The target is a DUF2325 domain-containing protein from Blautia.

Target sequence: MSIVIIIGGNERMVTRYENLCENYGCKAKVFVKEHGSIKKKMGCPDLLLMFTNTVSHKMVMNASQEAKRNKIPIVRIHRASTAALQSVLEDIKGGVIHA

Starting nanobody, numbered sequentially along the chain: EVQLVESGGGLVQPGGSLRLSCAASGRSISSYTMAWFRQAPGQEREFVAGIFANGRLTLYADSVRGRFTNSRDNSKNTLYLQMNSLRAEDTAVYYCAADDSIGFVNDLATGEFDYWGQGTLVTVSS

Here is the predicted structure of the unmutated complex.
């Protein structure tokens, strides 16, 4: 089971993010809003996903710096939709990057 | 600071295989996001395959997925590219690249790597 951190998104969608990730063999840990303990709760995930249209620049910078320190790859997703999340999960599972 | 030296290039027939090596010195490759790029004459350099520093995510250009395998051996401080089912369009100089600040998946293909090898030529004759 891969561990995925999700930053941002909609609070009402958290369960749907979690269920979608489970369909791809991933356990999601979702932080919708700025959380003072995100550094302590991040752990060693396999991947960090950010819904960039829903998070502050400060939150993006802080999460990115912590992920870089721990060598965790980061995906930026522009819109906080399940379709966008599914598309990213499919690409990651397929081992492809669209250039 | 890391130094990268590619080897394993050569002349091969269509449908053949080659294994490229990128030997690193100076620092452990476990600290770096690493990638292979290639450049054919008259073309822009293009992303081939990348692996993030944690070793858990490897991604490929769509044109090589299923034919090429990117891997690394931390104990030998070496990155490998196994190239199978080679085609004439795979002819290029192949470069190994490393960077300790690339963490975004979308940035793998941009070629904004700090450290580069000298390249090794792969020719697929037809």
């Amino acid at each position: 089971m891969s561990i995925v951190i999700i930053i941002g998104g909609n609070e009402r969608m958290v369960t749907r993010y979690e269920n979608l990730c489970e369909n791809y063999g991933c356990k999601a840990k979702v932080f919708v809003k700025e959380h003072g303990s995100i550094k302590k709760k991040m752990g060693c995930p396999d991947l960090l996903l950010m819904f960039t249209n829903t998070v502050s620049h400060k939150m993006v910078m802080n999460a990115s710096q912590e992920a870089k320190r721990n060598k965790i790859p980061i995906v930026r997703i522009h819109r906080a939709s399940t379709a966008a999340l599914q598309s990213v999960l499919e690409d990651i599972k397929g081992g492809v990057i669209h250039a | 600071e890391v130094q990268l030296v590619e080897s394993g290039g050569g002349l091969v027939q269509p449908g053949g295989s080659l294994r490229l090596s990128c030997a690193a010195s100076g620092r452990s490759i476990s600290s770096y996001t690493m990638a292979w790029f290639r450049q054919a004459p008259g073309q822009e350099r293009e992303f081939v395959a990348g692996i993030f520093a944690n070793g858990r995510l490897t991604l490929y250009a769509d044109s090589v997925r299923g034919r090429f395998t990117n891997s690394r051996d931390n104990s030998k401080n070496t990155l490998y590219l196994q190239m199978n089912s080679l085609r004439a369009e795979d002819t290029a100089v192949y470069y190994c690249a490393a960077d300790d600040s690339i963490g975004f998946v979308n940035d793998l293909a941009t070629g904004e790597f700090d450290y580069w090898g000298q390249g090794t030529l792969v020719t697929v004759s037809s």

All structures and binding changes here are computed predictions, not laboratory measurements.

## Mutant 1

The binder changes are L57F and T58Y in CDR2, and D107N and L108Y in CDR3. On the target, L57 touches P73 and I92, T58 grazes G95, D107 forms a salt bridge with R76, and L108 meets I97. Next to the starting design, this mutant is predicted to bind far worse. It has no reliable placement, perhaps because three aromatics crowd the interface while a charge pair disappears.

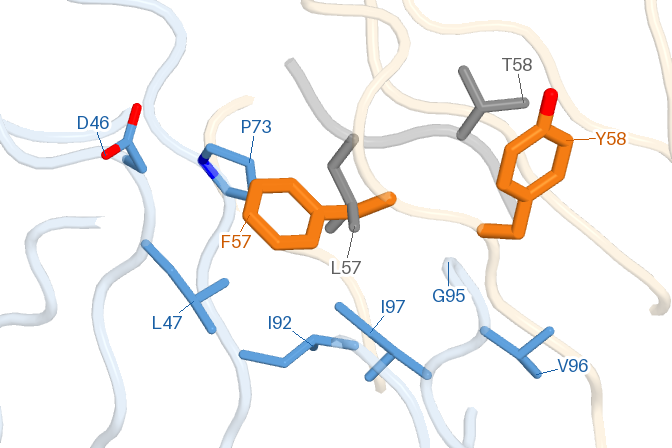
L57F and T58Y near target P73, I92 and G95, with old side chains gray, new ones orange and target residues blue. In every panel, a dashed line is a polar contact in that particular model; only those that persist from model to model count as bonds in the text.

## Mutant 2

L57K replaces the leucine against target P73 and I92, and N106W a CDR3 residue skimming target V75 and R76. The mutant is expected to bind much less strongly than the current lead, still the starting design. Its position is uncertain; charge beside a nonpolar patch or tryptophan's bulk could be responsible.

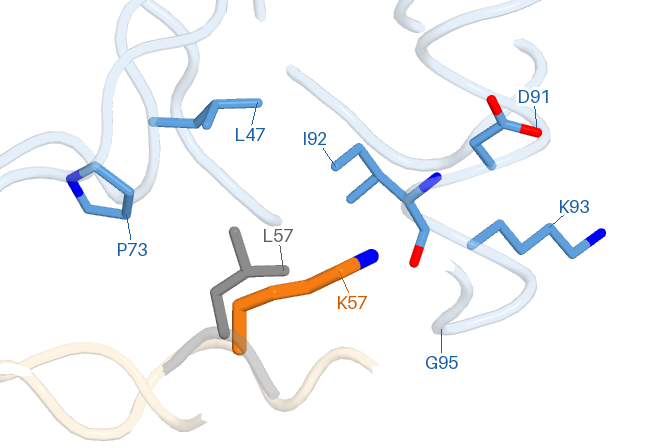
L57K, overlaid on the earlier pose, near target P73 and I92.

## Mutant 3

S31D alters a CDR1 residue whose backbone hydrogen-bonds to target K71, and L59V shortens a CDR2 side chain lying on target G95 and I97. Following these changes, predicted binding is reduced. D31 gains a salt bridge with K71, but V59 makes no lasting contact and binder N54 stops packing against K71. The lost packing probably outweighs the new charge pair.

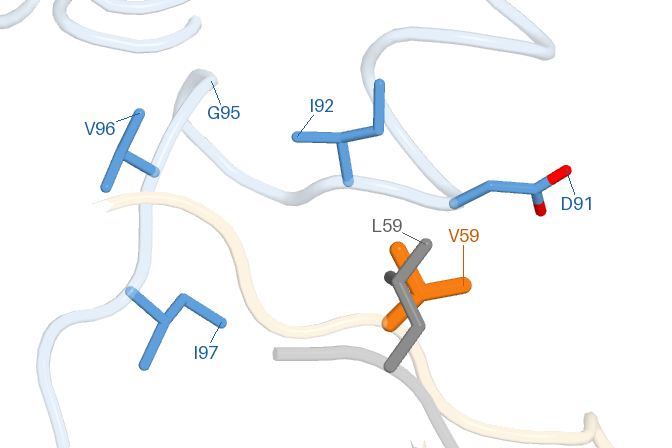
L59V near target G95 and I97.

## Mutant 4

S31T adds a methyl group beside target K71, and L108V trims the leucine touching target I97. Judged against the current lead, the pair confers greatly diminished predicted binding. No dependable complex emerges. Both new residues branch close to the backbone, which might disturb their loops.

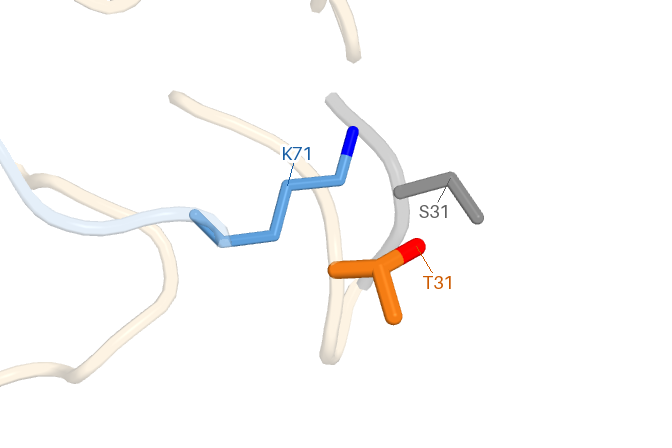
S31T beside target K71.

## Mutant 5

A109I enlarges a CDR3 alanine that only brushes target I97 and A99. For this mutant, predicted association is favored over the current lead. I109 settles against both residues, and framework D62 gains contact with target H98. The longer hydrophobic side chain probably fills space alanine leaves empty. This becomes the current lead.

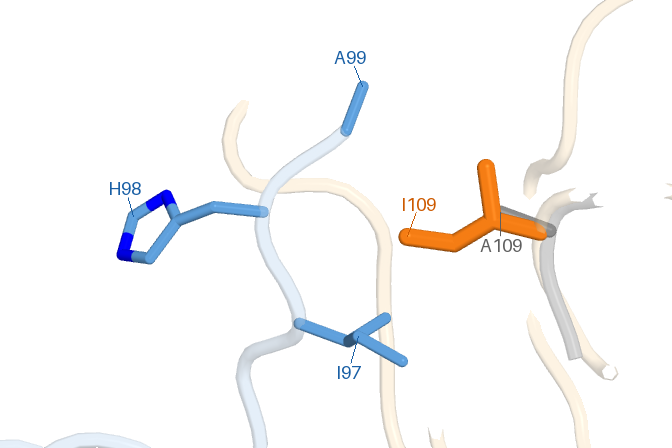
A109I beside target I97, H98 and A99.

## Mutant 6

The changes are A53Q, N54D, G103E and N106L. In CDR2, A53 and N54 touch target K71, with N54 hydrogen-bonding to its backbone. In CDR3, G103 pairs backbones with target I74, and N106 now grazes target I97 and H98.

Together they render the modelled binder far less sticky. It docks differently: E103 forms salt bridges with target K68 and R76, and L106 meets target V75, R76 and I77, while Q53 and D54 disengage. The new contacts apparently cannot replace the original arrangement.

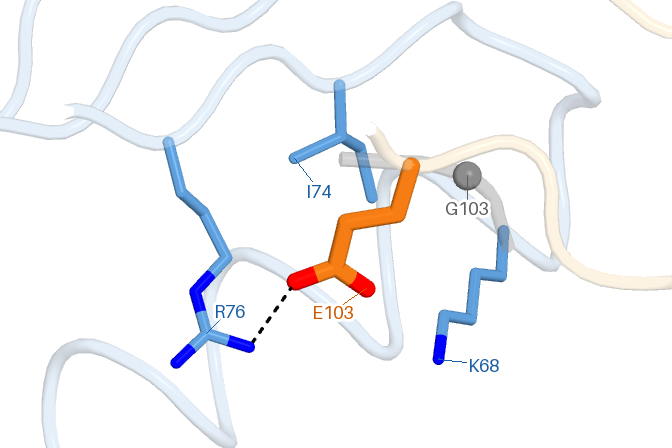
G103E near target K68, I74 and R76, with the old binder overlaid on the new pose.

## Mutant 7

N54A, G103F and N106H revisit three of those positions, which lie by target K71, I74 and I97/H98 respectively. R56E reverses a CDR2 charge paired with target D46. Next to the current lead, this mutant is predicted to bind better.

F103 keeps the backbone bond to I74 and adds packing against target K68 and K71, whose long hydrocarbon stems suit an aromatic ring. A54 still touches K71, E56 disengages, H106 remains peripheral, and binder D107 regains its salt bridge with target R76. F103 plausibly offsets the lost polar contacts, though this mutant does not isolate it. All four changes carry forward.

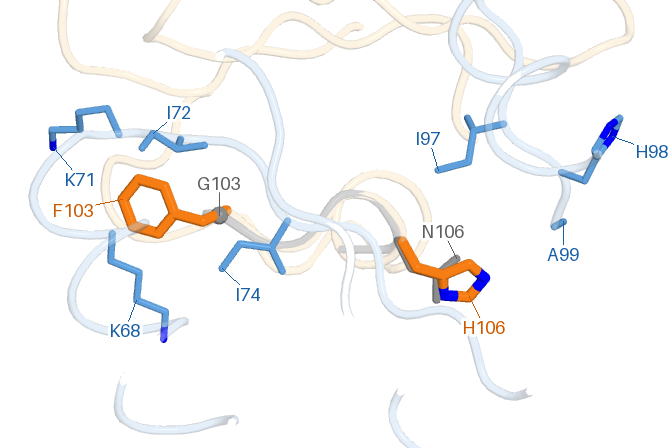
G103F and N106H near target K68, K71, I74, I97 and H98.

## Mutant 8

H106Y alters a residue making only glancing contact with target I97 and H98. The mutant is expected to bind much less strongly than the current lead, and cannot be placed reliably. Such light contacts do not explain the loss; tyrosine may disturb the shape of CDR3.

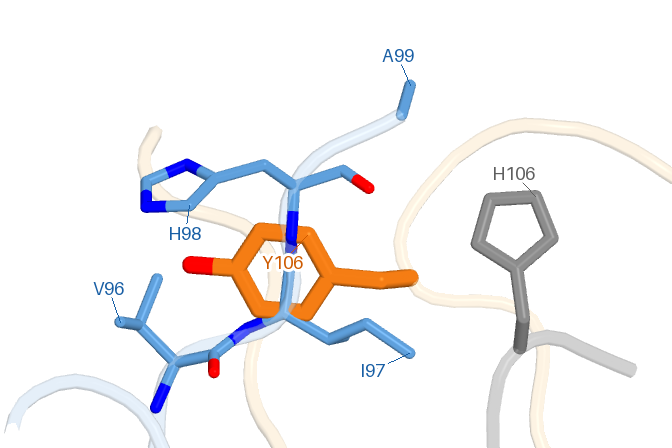
H106Y, overlaid on the earlier pose, near target I97 and H98.

## Mutant 9

This mutant combines F52M, A54V, F104L and V105L. On the target, F52 rests on P73, A54 on K71, and F104 on I74 and R76; V105 pairs backbones with I74 and touches I74, V75 and I97. Following these changes, predicted binding is sharply reduced, with no trustworthy pose. Every replacement is hydrophobic, so shape probably matters, perhaps especially the two flat rings removed.

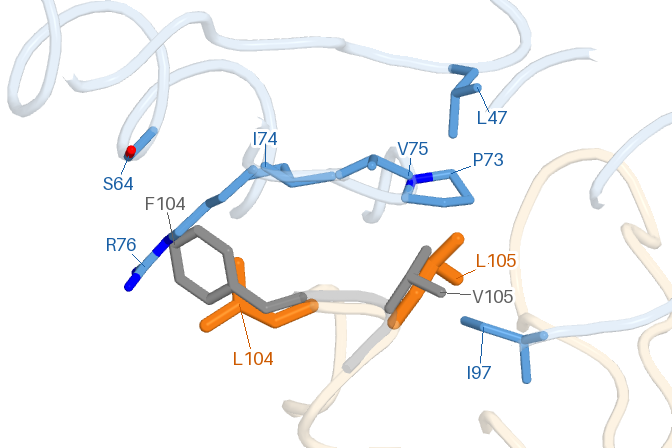
V105L and F104L near target I74, V75, R76 and I97.

## Mutant 10

The changes are L57R, L59V, D107Y and I109V. On the target, L57 contacts P73, L59 spans I92, G95 and I97, D107 pairs with R76, and I109 covers I97 and A99. Judged against the current lead, the set confers much weaker predicted binding. The docking is unresolved. Shortening two side chains around I97 may contribute, as may either change in charge.

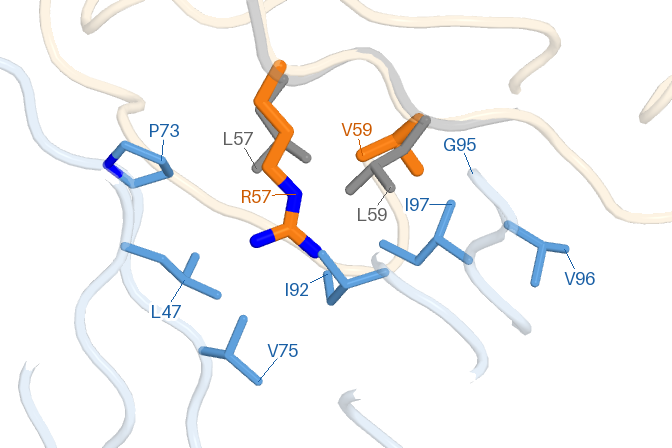
L57R and L59V, overlaid on the earlier pose, near target P73, I92 and I97.

## Mutant 11

L59I and I109R alter residues flanking target I97, while F103S and F104L replace rings lying on target K68/K71 and I74/R76 respectively. Predicted association is strongly disfavored relative to the current lead. No convincing pose forms, plausibly because both rings vanish and a charge enters a hydrophobic contact.

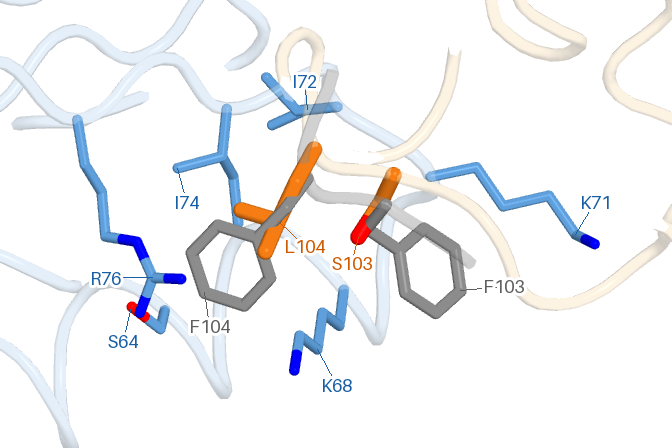
F103S and F104L near target K68, K71, I74 and R76.

## Mutant 12

L59S replaces the leucine on target I92, G95 and I97, and F103S the ring on target K68 and K71. The pair renders the modelled binder far less sticky, leaving its position undetermined. Small, polar serines probably strip packing from two separate patches at once.

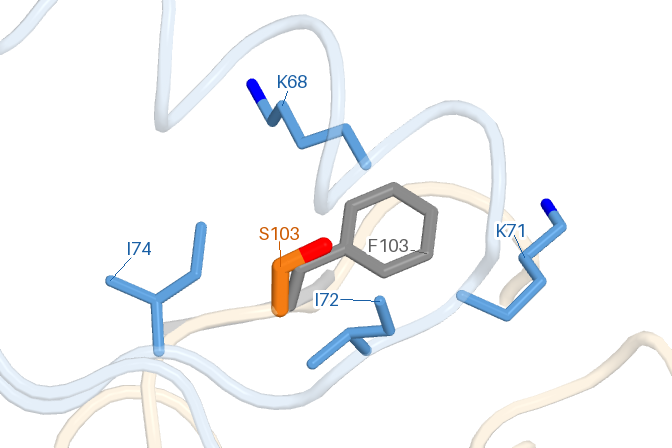
F103S near target K68 and K71.

## Mutant 13

F103G removes the ring against target K68 and K71, and H106D puts an acid near target I97 and H98. Next to the current lead, this mutant is predicted to bind worse. G103 retains the backbone bond to target I74, D106 forms a salt bridge with target R76, and binder F104 reaches K68. These gains seem not to repay the missing ring, though the aspartate may carry its own cost.

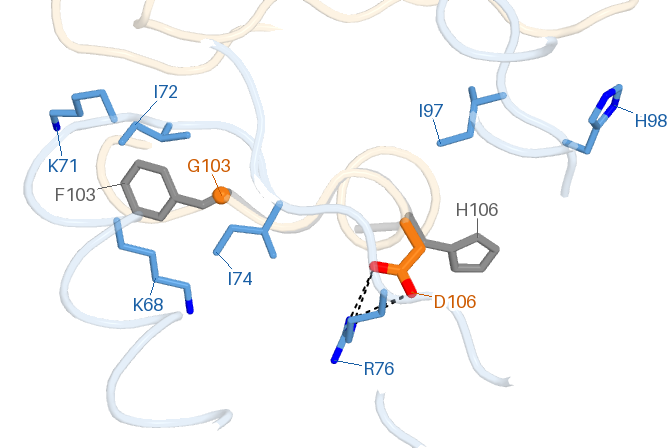
F103G and H106D near target K68, K71, I74 and R76.

## Mutant 14

T58S removes a methyl group from a residue just skimming target G95. The mutant is expected to bind about as strongly as the current lead. S58 is equally peripheral, suggesting that the methyl contributes little. The lead keeps T58.

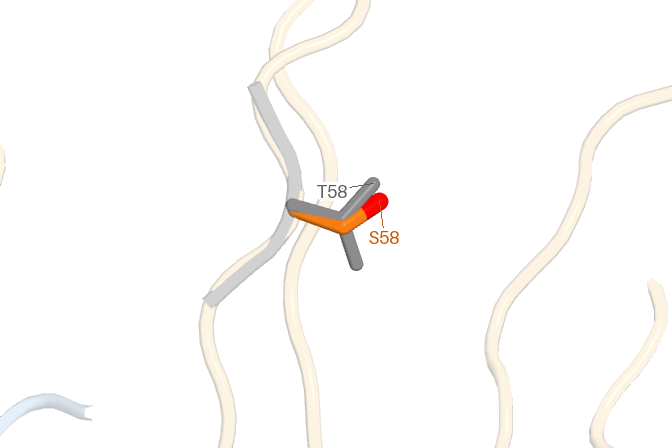
T58S, with no target residue close enough to draw.

## Mutant 15

L57K replaces the leucine on target P73, and D100E lengthens a CDR3 residue grazing target K71. Following these changes, predicted binding is greatly reduced, and placement is uncertain. Both mutants containing K57 fare poorly, hinting that charge is unwelcome there, although neither tests it alone.

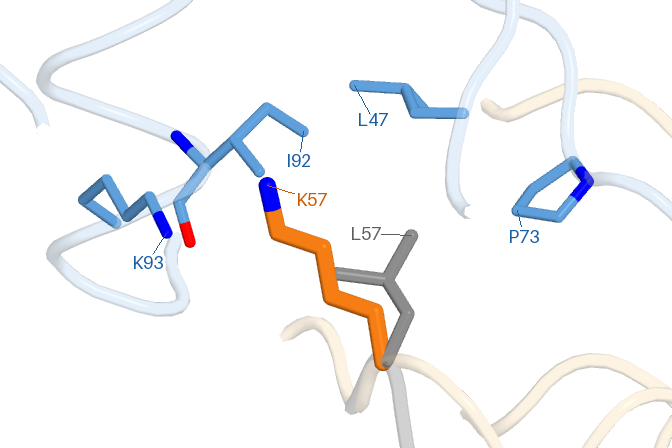
L57K, overlaid on the earlier pose, near target P73 and I92.

## Mutant 16

E56K reverses the charge of a residue lacking stable target contact, and V105F enlarges the valine on target I74, V75 and I97. Judged against the current lead, the pair confers improved predicted binding.

F105 keeps valine's contacts, including the backbone bond to I74, and also reaches target L47 and I92. K56 hydrogen-bonds to the target's P45 backbone and lies against P73. Meanwhile, binder L57 leaves P73, L59 leaves I92, and D107 loses its salt bridge. The ring probably fills a hydrophobic pocket more completely, though K56 may share the credit. This becomes the current lead.

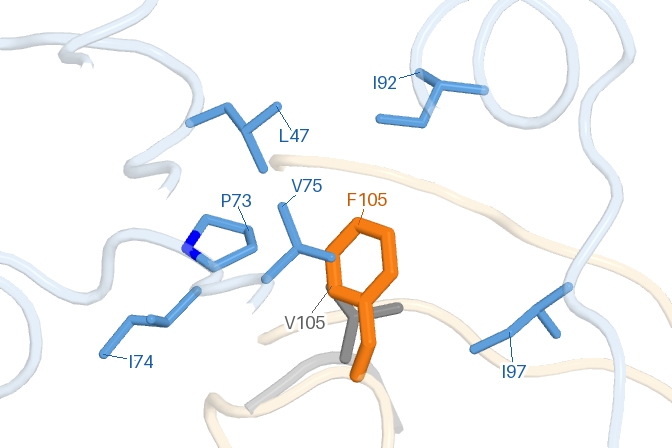
V105F among target L47, I74, V75, I92 and I97.

## Mutant 17

F52N replaces the ring on target P73, and F105S the ring among target L47, I74, V75, I92 and I97. Predicted association is heavily disfavored relative to the current lead, and no credible complex forms. Small polar side chains presumably leave both nonpolar surfaces uncovered.

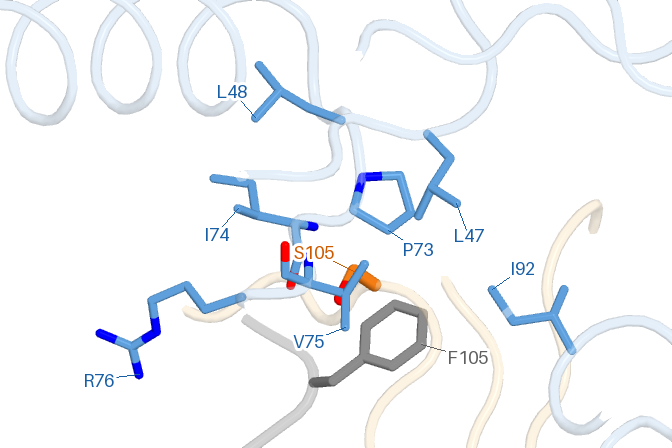
F105S, overlaid on the earlier pose, near target L47, I74, V75 and I92.

## What this target wants

The best design is mutant 16, carrying N54A, R56K, G103F, V105F, N106H and A109I relative to the start. It is predicted to bind far better than the starting nanobody, with a confidently modelled interface.

Final sequence: EVQLVESGGGLVQPGGSLRLSCAASGRSISSYTMAWFRQAPGQEREFVAGIFAAGKLTLYADSVRGRFTNSRDNSKNTLYLQMNSLRAEDTAVYYCAADDSIFFFHDLITGEFDYWGQGTLVTVSS

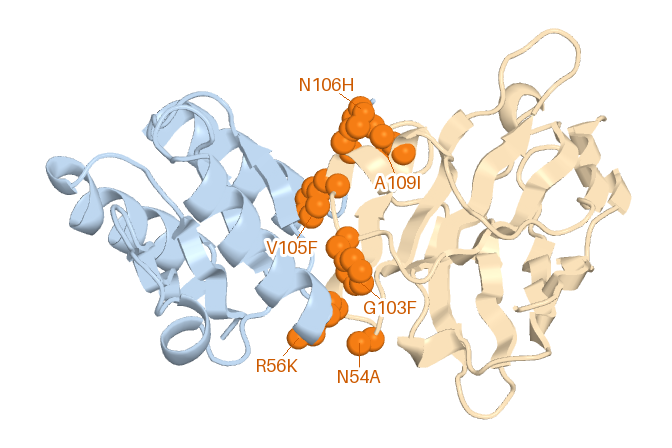
The final complex, with the target pale blue, the binder pale orange and side chains differing from the start as orange spheres.

The predictions favor hydrophobic packing around backbone hydrogen bonds, which run from binder 103 and 105 to target I74, and from framework Y60 to target G95 and I97. Aromatics suit binder position 103 against target K68 and K71, 104 against I74 and R76, 105 in the pocket around L47, V75 and I92, and 52 against P73. Binder F47, L59 and I109 cover target I97, and lysine at 56 reaches the target's P45 backbone. Apart from isoleucine at 109, these preferences are inferred from contacts and combined changes.

The predictions argue against tyrosine at binder position 106 and, less directly, against replacing L57 or shrinking L59, L108 or the interface phenylalanines. Salt bridges appear secondary: several losing mutants gain them, and the final design has none with the target.